# Reading a mixed-charge strand face: an antibody against a DUF6504 domain

The target is a DUF6504 domain-containing protein from Chloroflexota, and the site poses a mixed chemical problem. Acidic and basic side chains sit close together on exposed strands, with greasy and aromatic patches between them. A binder has to satisfy the charges without giving up the nonpolar contacts.

Everything here, structures and outcomes alike, comes from a structure prediction model, not from an experiment. Whether any of these antibodies really binds is unknown.

Target: MTRLLQPAERITVDLEDGAPVRFVWRGRDHRVLYLVNRWRADAEWWRVRQWREHYKLITDSGLLLVIYYDLSREAWYVQQVYD

Starting antibody, heavy chain (H:) then light chain (L:): VH: EVQLVESGGGLVQPGGSLRLSCAASGYDFSRYGLHWVRQAPGKGLEWVGYNVALIDSINYNEKFKGRFTISSDKSKNTAYLQMNSLRAEDTAVYYCSRSSQGSRFKYWGQGTLVTVSS VL: DIQMTQSPSSLSASVGDRVTITCRASQAIDNYLAWYQQKPGKAPKLLIYSASWLQTGVPSRFSGSGSGTDFTLTISSLQPEDFATYYCQETYSTPTTFGQGTKVEIK

Predicted complex (target, then binder):
């Protein structure tokens, strides 16, 4: 049903008006067709702060997945893929 | 328009200290990493480290950890590089840069020269 | 740390020439490779990121290719403004590291 990637896989993302529109994952280009949901995780802000902006996306390649931006690492990752 | 202006460079004796500043404008300062990169005369580029002010995240090239301290002041949109125990090999132009994603350096200041000499 | 080795260290070329610069990483870095141009007295300018993606505003005569350990920057038809030093950078790990540079000079 859903595959949580452990570890999350790093990707490169193009943005338009602050929103992801394209990314490369496992050597292939994926264009964003639809943003399903967006949320922020600000976990452990009281110890070692983590700030992640999550995007649940549908792509032209037929993927339904979650990617996130990790502010402290300055990097995008694929977190989950839905079957 | 993103603008970055370094200042505070100059001549300093070995063993001395110097604080560089990077004044930033044209973007939300606290939400992006502000990186320091240096270049010795006639040499290549060397990454020093960065700070993400919003979350108080600081990352150093281990080579400089202990002698160099990166900090920022959000109220002034300014990043700082405190350099202590300076040596001749620290002579370089010091740039600040705002990354666009990862250590991808799209925006640069003009650089400030630090000369460490007797 | 990842070592980035550029070849050649310098080259001479004429306007209109096709120029190829290579960069080799000491370990696989996927496609996390950027290219910069630097002119004397100026800050570096980002040309290519993710090995092959052209930065906005960079002329299309610049292109990048490669993945893993071997990468290439190509200038399809050299222009007078392209005489500069070019650097590769791995953006895979911390610390991010640069190649030693390739100087492109007028023949």
């Amino acid at each position: 049903m859903t595959r949580l990637l452990q570890p999350a896989e790093r990707i490169t993302v193009d943005l338009e008006d602050g929103a992801p529109v394209r990314f490369v994952w496992r050597g292939r280009d994926h264009r964003v067709l639809y943003l399903v949901n967006r949320w922020r995780a600000d976990a452990e802000w009281w110890r070692v702060r983590q700030w992640r902006e999550h995007y649940k996306l549908i792509t032209d390649s037929g993927l339904l997945l979650v990617i996130y931006y990790d502010l402290s690492r300055e990097a995008w990752y694929v977190q989950q893929v839905y079957d | 328009e993103v603008q970055l202006v370094e200042s505070g460079g100059g001549l300093v004796q070995p063993g001395g200290s110097l604080r560089l500043s990077c004044a930033a404008s044209g973007y939300d300062f606290s939400r992006y990493g502000l990186h320091w990169v240096r270049q010795a005369p006639g040499k290549g580029l060397e990454w020093v480290g960065y700070n993400v002010a919003l979350i108080d995240s600081i990352n150093y090239n281990e080579k400089f950890k202990g002698r160099f301290t990166i900090s920022s002041d959000k109220s002034k949109n300014t990043a700082y590089l405190q350099m202590n125990s300076l040596r001749a090999e620290d002579t370089a132009v010091y740039y600040c840069s705002r990354s666009s994603q990862g250590s991808r350096f799209k925006y640069w200041g003009q650089g400030t020269l630090v000369t460490v000499s007797s | 740390d990842i070592q980035m080795t550029q070849s050649p260290s310098s080259l001479s070329a004429s306007v209109g020439d096709r120029v190829t610069i290579t960069c080799r990483a000491s370990q696989a870095i996927d496609n996390y490779l950027a290219w910069y141009q630097q002119k004397p007295g100026k800050a570096p300018k980002l040309l290519i990121y993710s090995a092959s993606w052209l930065q906005t505003g960079v002329p299309s005569r610049f292109s990048g290719s490669g993945s893993g350990t071997d990468f290439t920057l190509t200038i399809s038809s050299l222009q007078p403004e392209d005489f500069a030093t070019y650097y590769c950078q791995e953006t895979y790990s911390t610390p991010t590291t640069f190649g030693q540079g390739t100087k492109v000079e007028i023949k």

Residues are numbered sequentially along each chain. In the starting model, the heavy chain faces L71, S72 and E74 of the target, while the light chain covers R10, T12 and D14. Each candidate below is compared with the parent sequence, meaning the best design so far.

## H:S57D/H:G102D/L:W53F

This candidate ranks far lower than the starting design, which remains the parent sequence. In the parent, H:S57 only grazes S72, the backbone of H:G102 hydrogen-bonds with the backbone of E74, and L:W53 covers T12, D14, R22 and V24. The model finds no reliable placement for the edited antibody. One likely problem is H:D102, which brings a negative charge up to the acidic E74.

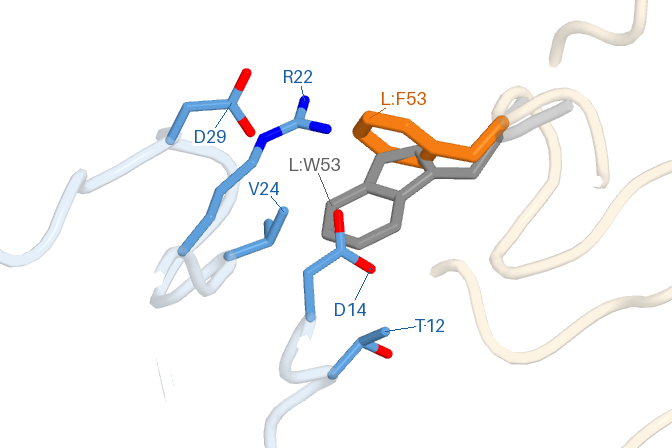
L:W53F laid onto the parent's pose, old side chain gray and new one orange, near target residues T12, D14, R22, V24 and D29 in blue. Here and below, any dashes link polar atoms that lie close in one sampled model; the discussion ignores those that don't recur across predictions.

## L:Y49H/L:W53V

The pair is predicted to destabilize the complex, so the parent sequence stays. L:Y49, a framework residue, rests on T12 and hydrogen-bonds to D14, and its neighbour L:W53 spreads over the same strand. With both edits the pose is no longer dependable. Valine is much smaller than tryptophan and not aromatic, so it probably leaves much of that surface uncovered.

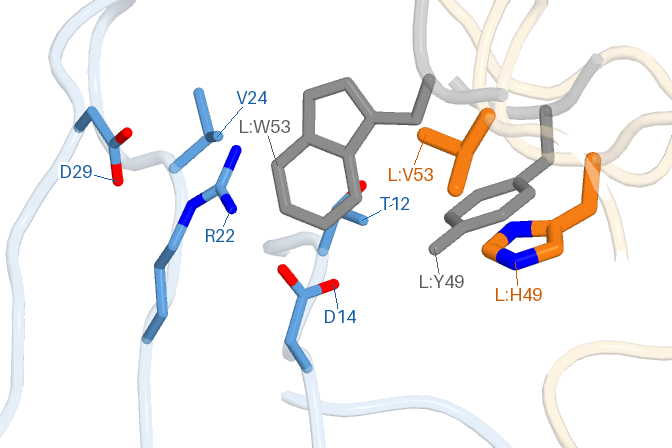
L:W53V and L:Y49H beside target residues T12, D14, R22, V24 and D29.

## H:L54K/H:I55T/H:Q101R

Predicted binding is greatly reduced, and the parent sequence is kept. H:L54 and H:I55 sit in CDR-H2 against W51 and L71, with H:I55 also reaching R49 and S72. In CDR-H3, H:Q101 lies on W76 and hydrogen-bonds to the backbone of V13. No trustworthy pose replaces these contacts. A plausible cause is H:K54, which puts a charge where a greasy side chain met W51 and L71.

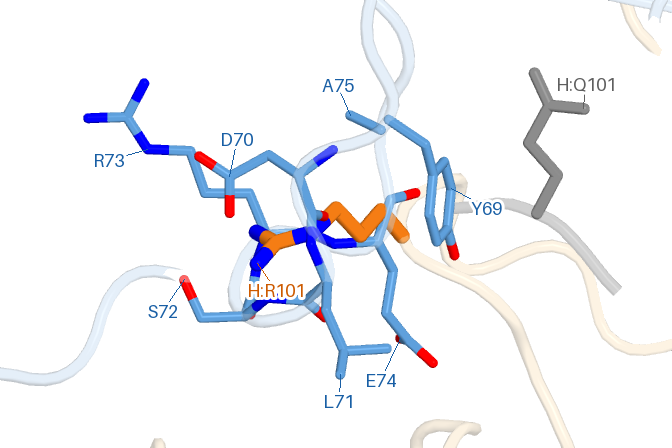
H:Q101R laid onto the parent's pose, near target residues Y69 through A75.

## H:R31F/H:G102H

Here predicted binding is essentially unchanged, and the parent sequence stays. H:R31 starts out near R40, a like charge. As phenylalanine it turns to E53, Y69 and L71 instead. H:H102 keeps the backbone hydrogen bond with E74, which does not depend on the side chain. Meanwhile H:L54 loses its contact with L71, which may offset what the new aromatic ring gains.

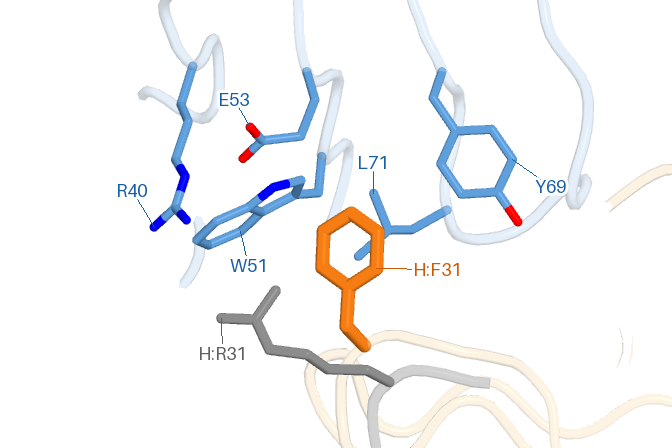
H:R31F with target residues R40, W51, E53, Y69 and L71.

## H:S103R/L:Y32F

This candidate ranks higher and becomes the new parent sequence. H:S103 had no steady contact, whereas H:R103 forms a salt bridge with E74. L:Y32 used its side chain to hydrogen-bond to the backbone of R10; L:F32 gives that up and lies against R10 and I11. Elsewhere, H:Q101 trades V13 and W76 for L15, H:R104 hydrogen-bonds to the backbone of V13, and L:Y49 leaves T12. The new opposite-charge pair with E74 probably helps, though the two edits are not separated.

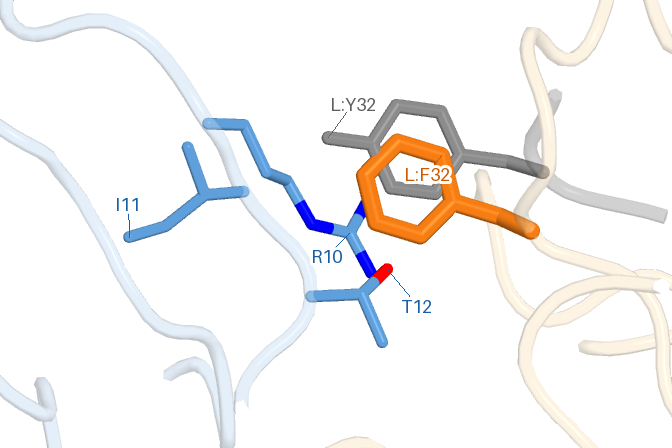
L:Y32F with target residues R10, I11 and T12.

## H:G33Y/H:R104Q/L:F32Y

The modelled interface deteriorates badly, and the parent sequence is retained. H:G33 has no side chain and hydrogen-bonds to E74 through its backbone. H:R104 reaches the backbone of V13, and L:F32 covers R10 and I11. The edited antibody has no dependable pose. Tyrosine at H:33 adds bulk right beside E74, a likely source of crowding.

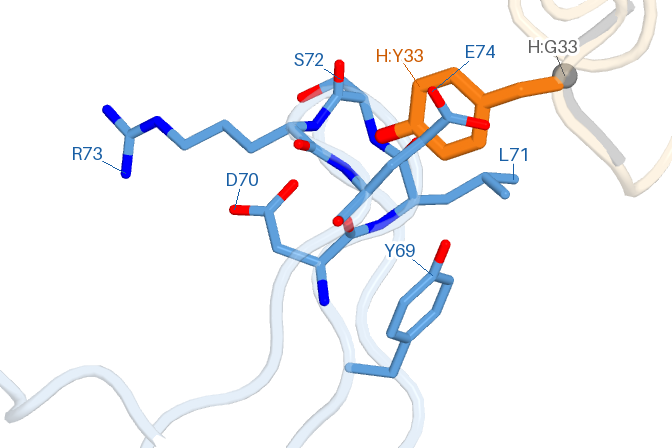
H:G33Y laid onto the parent's pose, near target residues Y69 through E74.

## H:S100A/L:T94E

Predicted binding holds level, so the parent sequence does not change. Neither position has a steady target contact before or after the edit, which fits the flat result. The small shifts lie elsewhere: H:Q101 regains W76, and H:R104 lets go of V13.

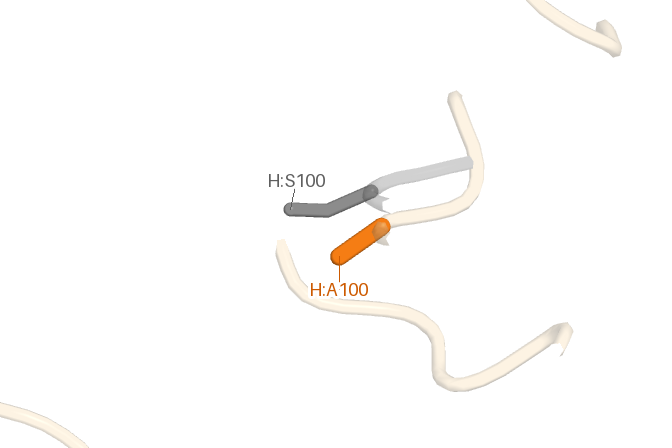
H:S100A, with no target residue close enough to be drawn.

## H:I55T/H:R104N/L:Y49A

The edits together are predicted to stabilize the complex, and this candidate is the new parent sequence. H:T55 still touches R49, W51 and S72 but gives up L71. H:N104 and L:A49 make no steady contact, so the bonds to V13 and D14 disappear, as does the H:R103 salt bridge with E74. In return, H:S57 settles on S72 and L:N31 on V24. These contacts do not explain the gain.

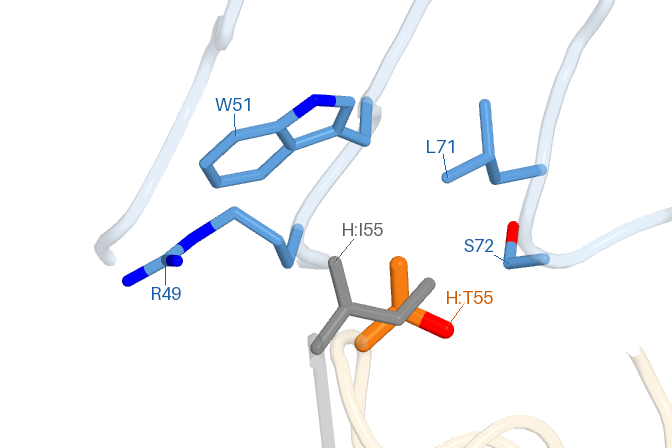
H:I55T with target residues R49, W51, L71 and S72.

## L:S50N/L:W53F

The candidate ranks about level with the parent sequence, which is kept. L:N50 stays on T12 but swaps its hydrogen bond there for bonds to D14 and the backbone of V13. L:F53 moves away from much of the tryptophan's surface and sits by D14, L15, E16 and V21. H:R103 recovers its salt bridge with E74, and L:N31 shifts from V24 to T12. The new polar contacts may roughly pay for the smaller ring.

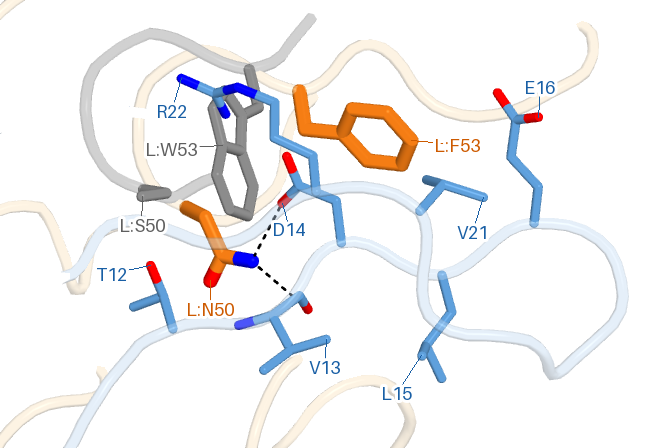
L:W53F and L:S50N with target residues T12 through E16, V21 and R22.

## H:Q101H/H:G102P/L:F32Y

This one ranks far lower, and the parent sequence stands. H:H101 leaves L15 for Y69 and W76, while H:P102, like the glycine before it, makes only glancing contact with E74. L:Y32 gains hydrogen bonds to R10 and the backbone of I11, and H:R103 pairs with E74 again. Against that, L:S50 loses T12 altogether and L:N31 loses V24. Those losses may matter more than the gains, but the contacts alone do not account for so large a drop.

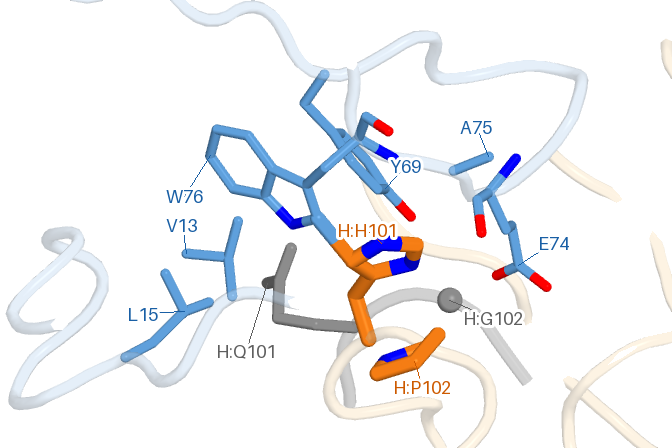
H:Q101H and H:G102P near target residues V13, L15, Y69, E74, A75 and W76.

## H:R31T/H:G33I/L:W53K

Predicted binding falls sharply, leaving the parent sequence in place. In this parent, H:R31 forms a salt bridge with E53 despite the nearby R40, H:G33 bonds to E74 through its backbone, and L:W53 spans T12 through D14 and R22 through V24. None of this survives in a reliable pose. Lysine at L:53 probably suits V13, F23 and V24 poorly, since it replaces an aromatic surface with a charge.

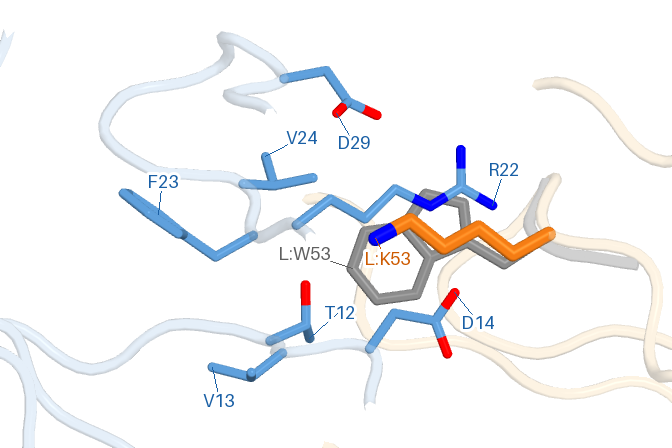
L:W53K laid onto the parent's pose, near target residues T12, V13, D14, R22, F23, V24 and D29.

## H:G33E/H:V52T/H:Q101M

The complex is predicted to be strongly destabilized, and the parent sequence holds. The edits touch the backbone bond from H:G33 to E74, the contact of H:V52 with L71, and that of H:Q101 with L15. The model offers no dependable arrangement afterwards. H:E33 sets one acid against another at E74, so repulsion is a reasonable suspect.

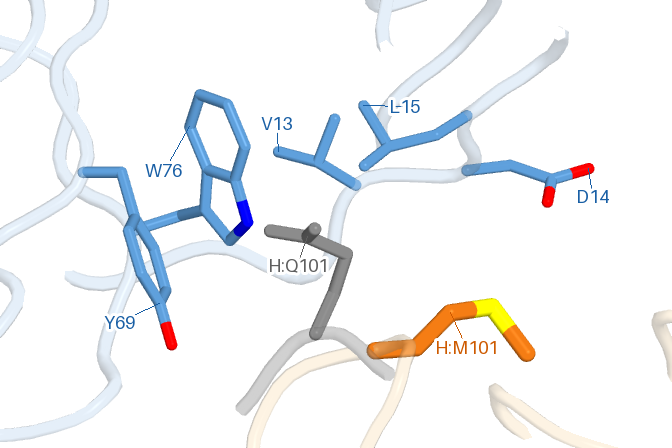
H:Q101M laid onto the parent's pose, near target residues V13, D14, L15, Y69 and W76.

## H:Q101V/L:F32R/L:T91W

This candidate also ranks far below the parent sequence, which is unchanged. L:F32 lies over R10, I11 and T12, and L:T91 hydrogen-bonds to R10 through its backbone. With the edits, no convincing pose emerges. L:R32 would bring a positive charge to the positively charged R10, which probably hurts.

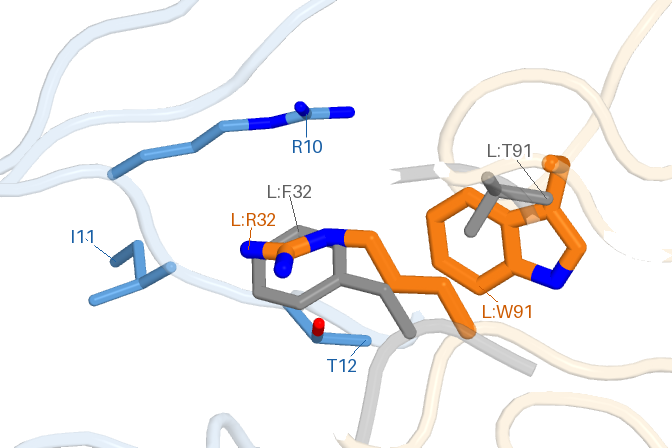
L:F32R and L:T91W with target residues R10, I11 and T12.

## H:Y50V/L:F32Y/L:S50N

The modelled interface deteriorates, and the parent sequence remains. H:Y50 hydrogen-bonds to the backbone of S72 and rests on E74; H:V50 merely brushes E74. L:Y32 loses I11, while L:N50 keeps the serine's contacts with T12. H:L54 and H:T55 pick up L71, and H:T55 now hydrogen-bonds to S72, but L:N31 drops V24. Valine's nonpolar side chain cannot replace tyrosine's hydrogen bond, which may be the main cost.

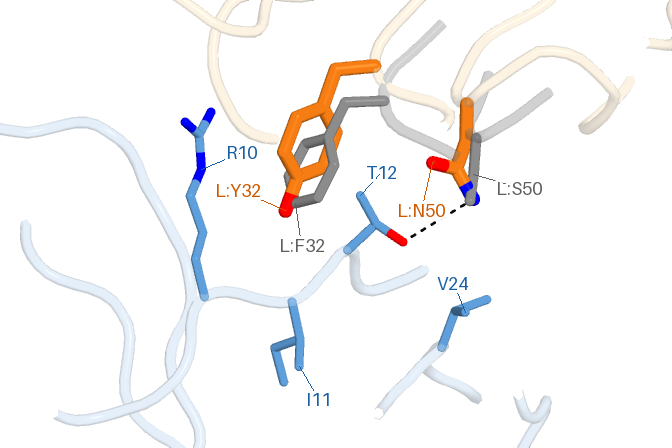
L:F32Y and L:S50N with target residues R10, I11, T12 and V24.

## H:N59I/H:R103K/L:A49Y

Predicted binding is improved, and this candidate becomes the parent sequence. H:R103 had only grazed E74; H:K103 hydrogen-bonds to the backbone of R73. L:Y49 is back, along with its hydrogen bond to D14. H:I59 makes no steady contact, and H:T55 now hydrogen-bonds to S72. The restored polar contact with D14 may contribute, but the edits are not tested apart.

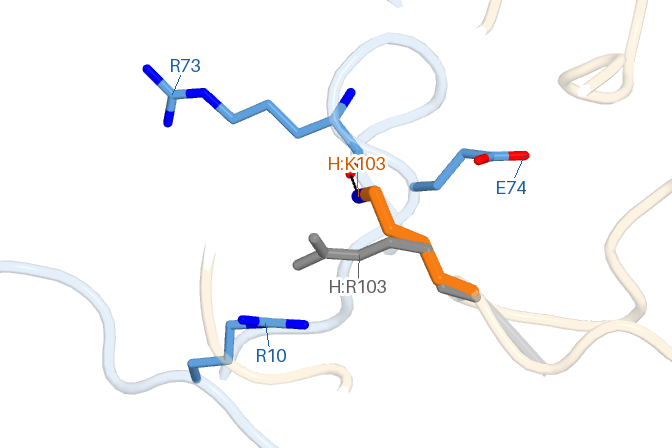
H:R103K with target residues R10, R73 and E74.

## The best design

The last candidate is the overall best, and it ranks far higher than the start. It differs by H:I55T, H:N59I, H:S103K, H:R104N and L:Y32F.

Final antibody, heavy chain then light chain: VH: EVQLVESGGGLVQPGGSLRLSCAASGYDFSRYGLHWVRQAPGKGLEWVGYNVALTDSIIYNEKFKGRFTISSDKSKNTAYLQMNSLRAEDTAVYYCSRSSQGKNFKYWGQGTLVTVSS VL: DIQMTQSPSSLSASVGDRVTITCRASQAIDNFLAWYQQKPGKAPKLLIYSASWLQTGVPSRFSGSGSGTDFTLTISSLQPEDFATYYCQETYSTPTTFGQGTKVEIK

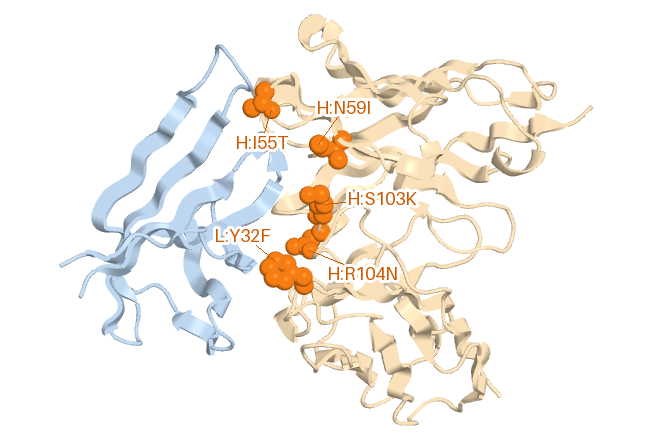
The whole final complex, target pale blue and binder pale orange, with side chains that differ from the start as orange spheres.

## What this target wants from a binder

Most edits came in groups, so these are leanings in the predictions, not proven rules.

Around E74, the predictions favor a bare glycine at H:33, whose backbone makes the bond; tyrosine, isoleucine and glutamate there all appear in candidates that fall far. H:Y50 should keep both its ring and its polar group. A basic residue at H:103 features in two improvements, first as arginine, then as lysine. Added acids near E74 look best avoided.

Around L71 and W51, nonpolar side chains at H:52 and H:54 are favored. H:55 can be threonine, which appears in one poor candidate but also in the best design. No replacement tried at H:Q101 helps.

On the light chain, the predictions favor a broad aromatic at L:53 over T12 to V24: phenylalanine only holds level in one candidate, while valine and lysine appear only in losing ones. Phenylalanine at L:32 suits R10 and I11, and arginine there does not. Serine at L:50 serves T12, with no gain from asparagine. Tyrosine at L:49 usefully reaches D14, yet alanine was tolerated once, so that contact seems helpful, not essential.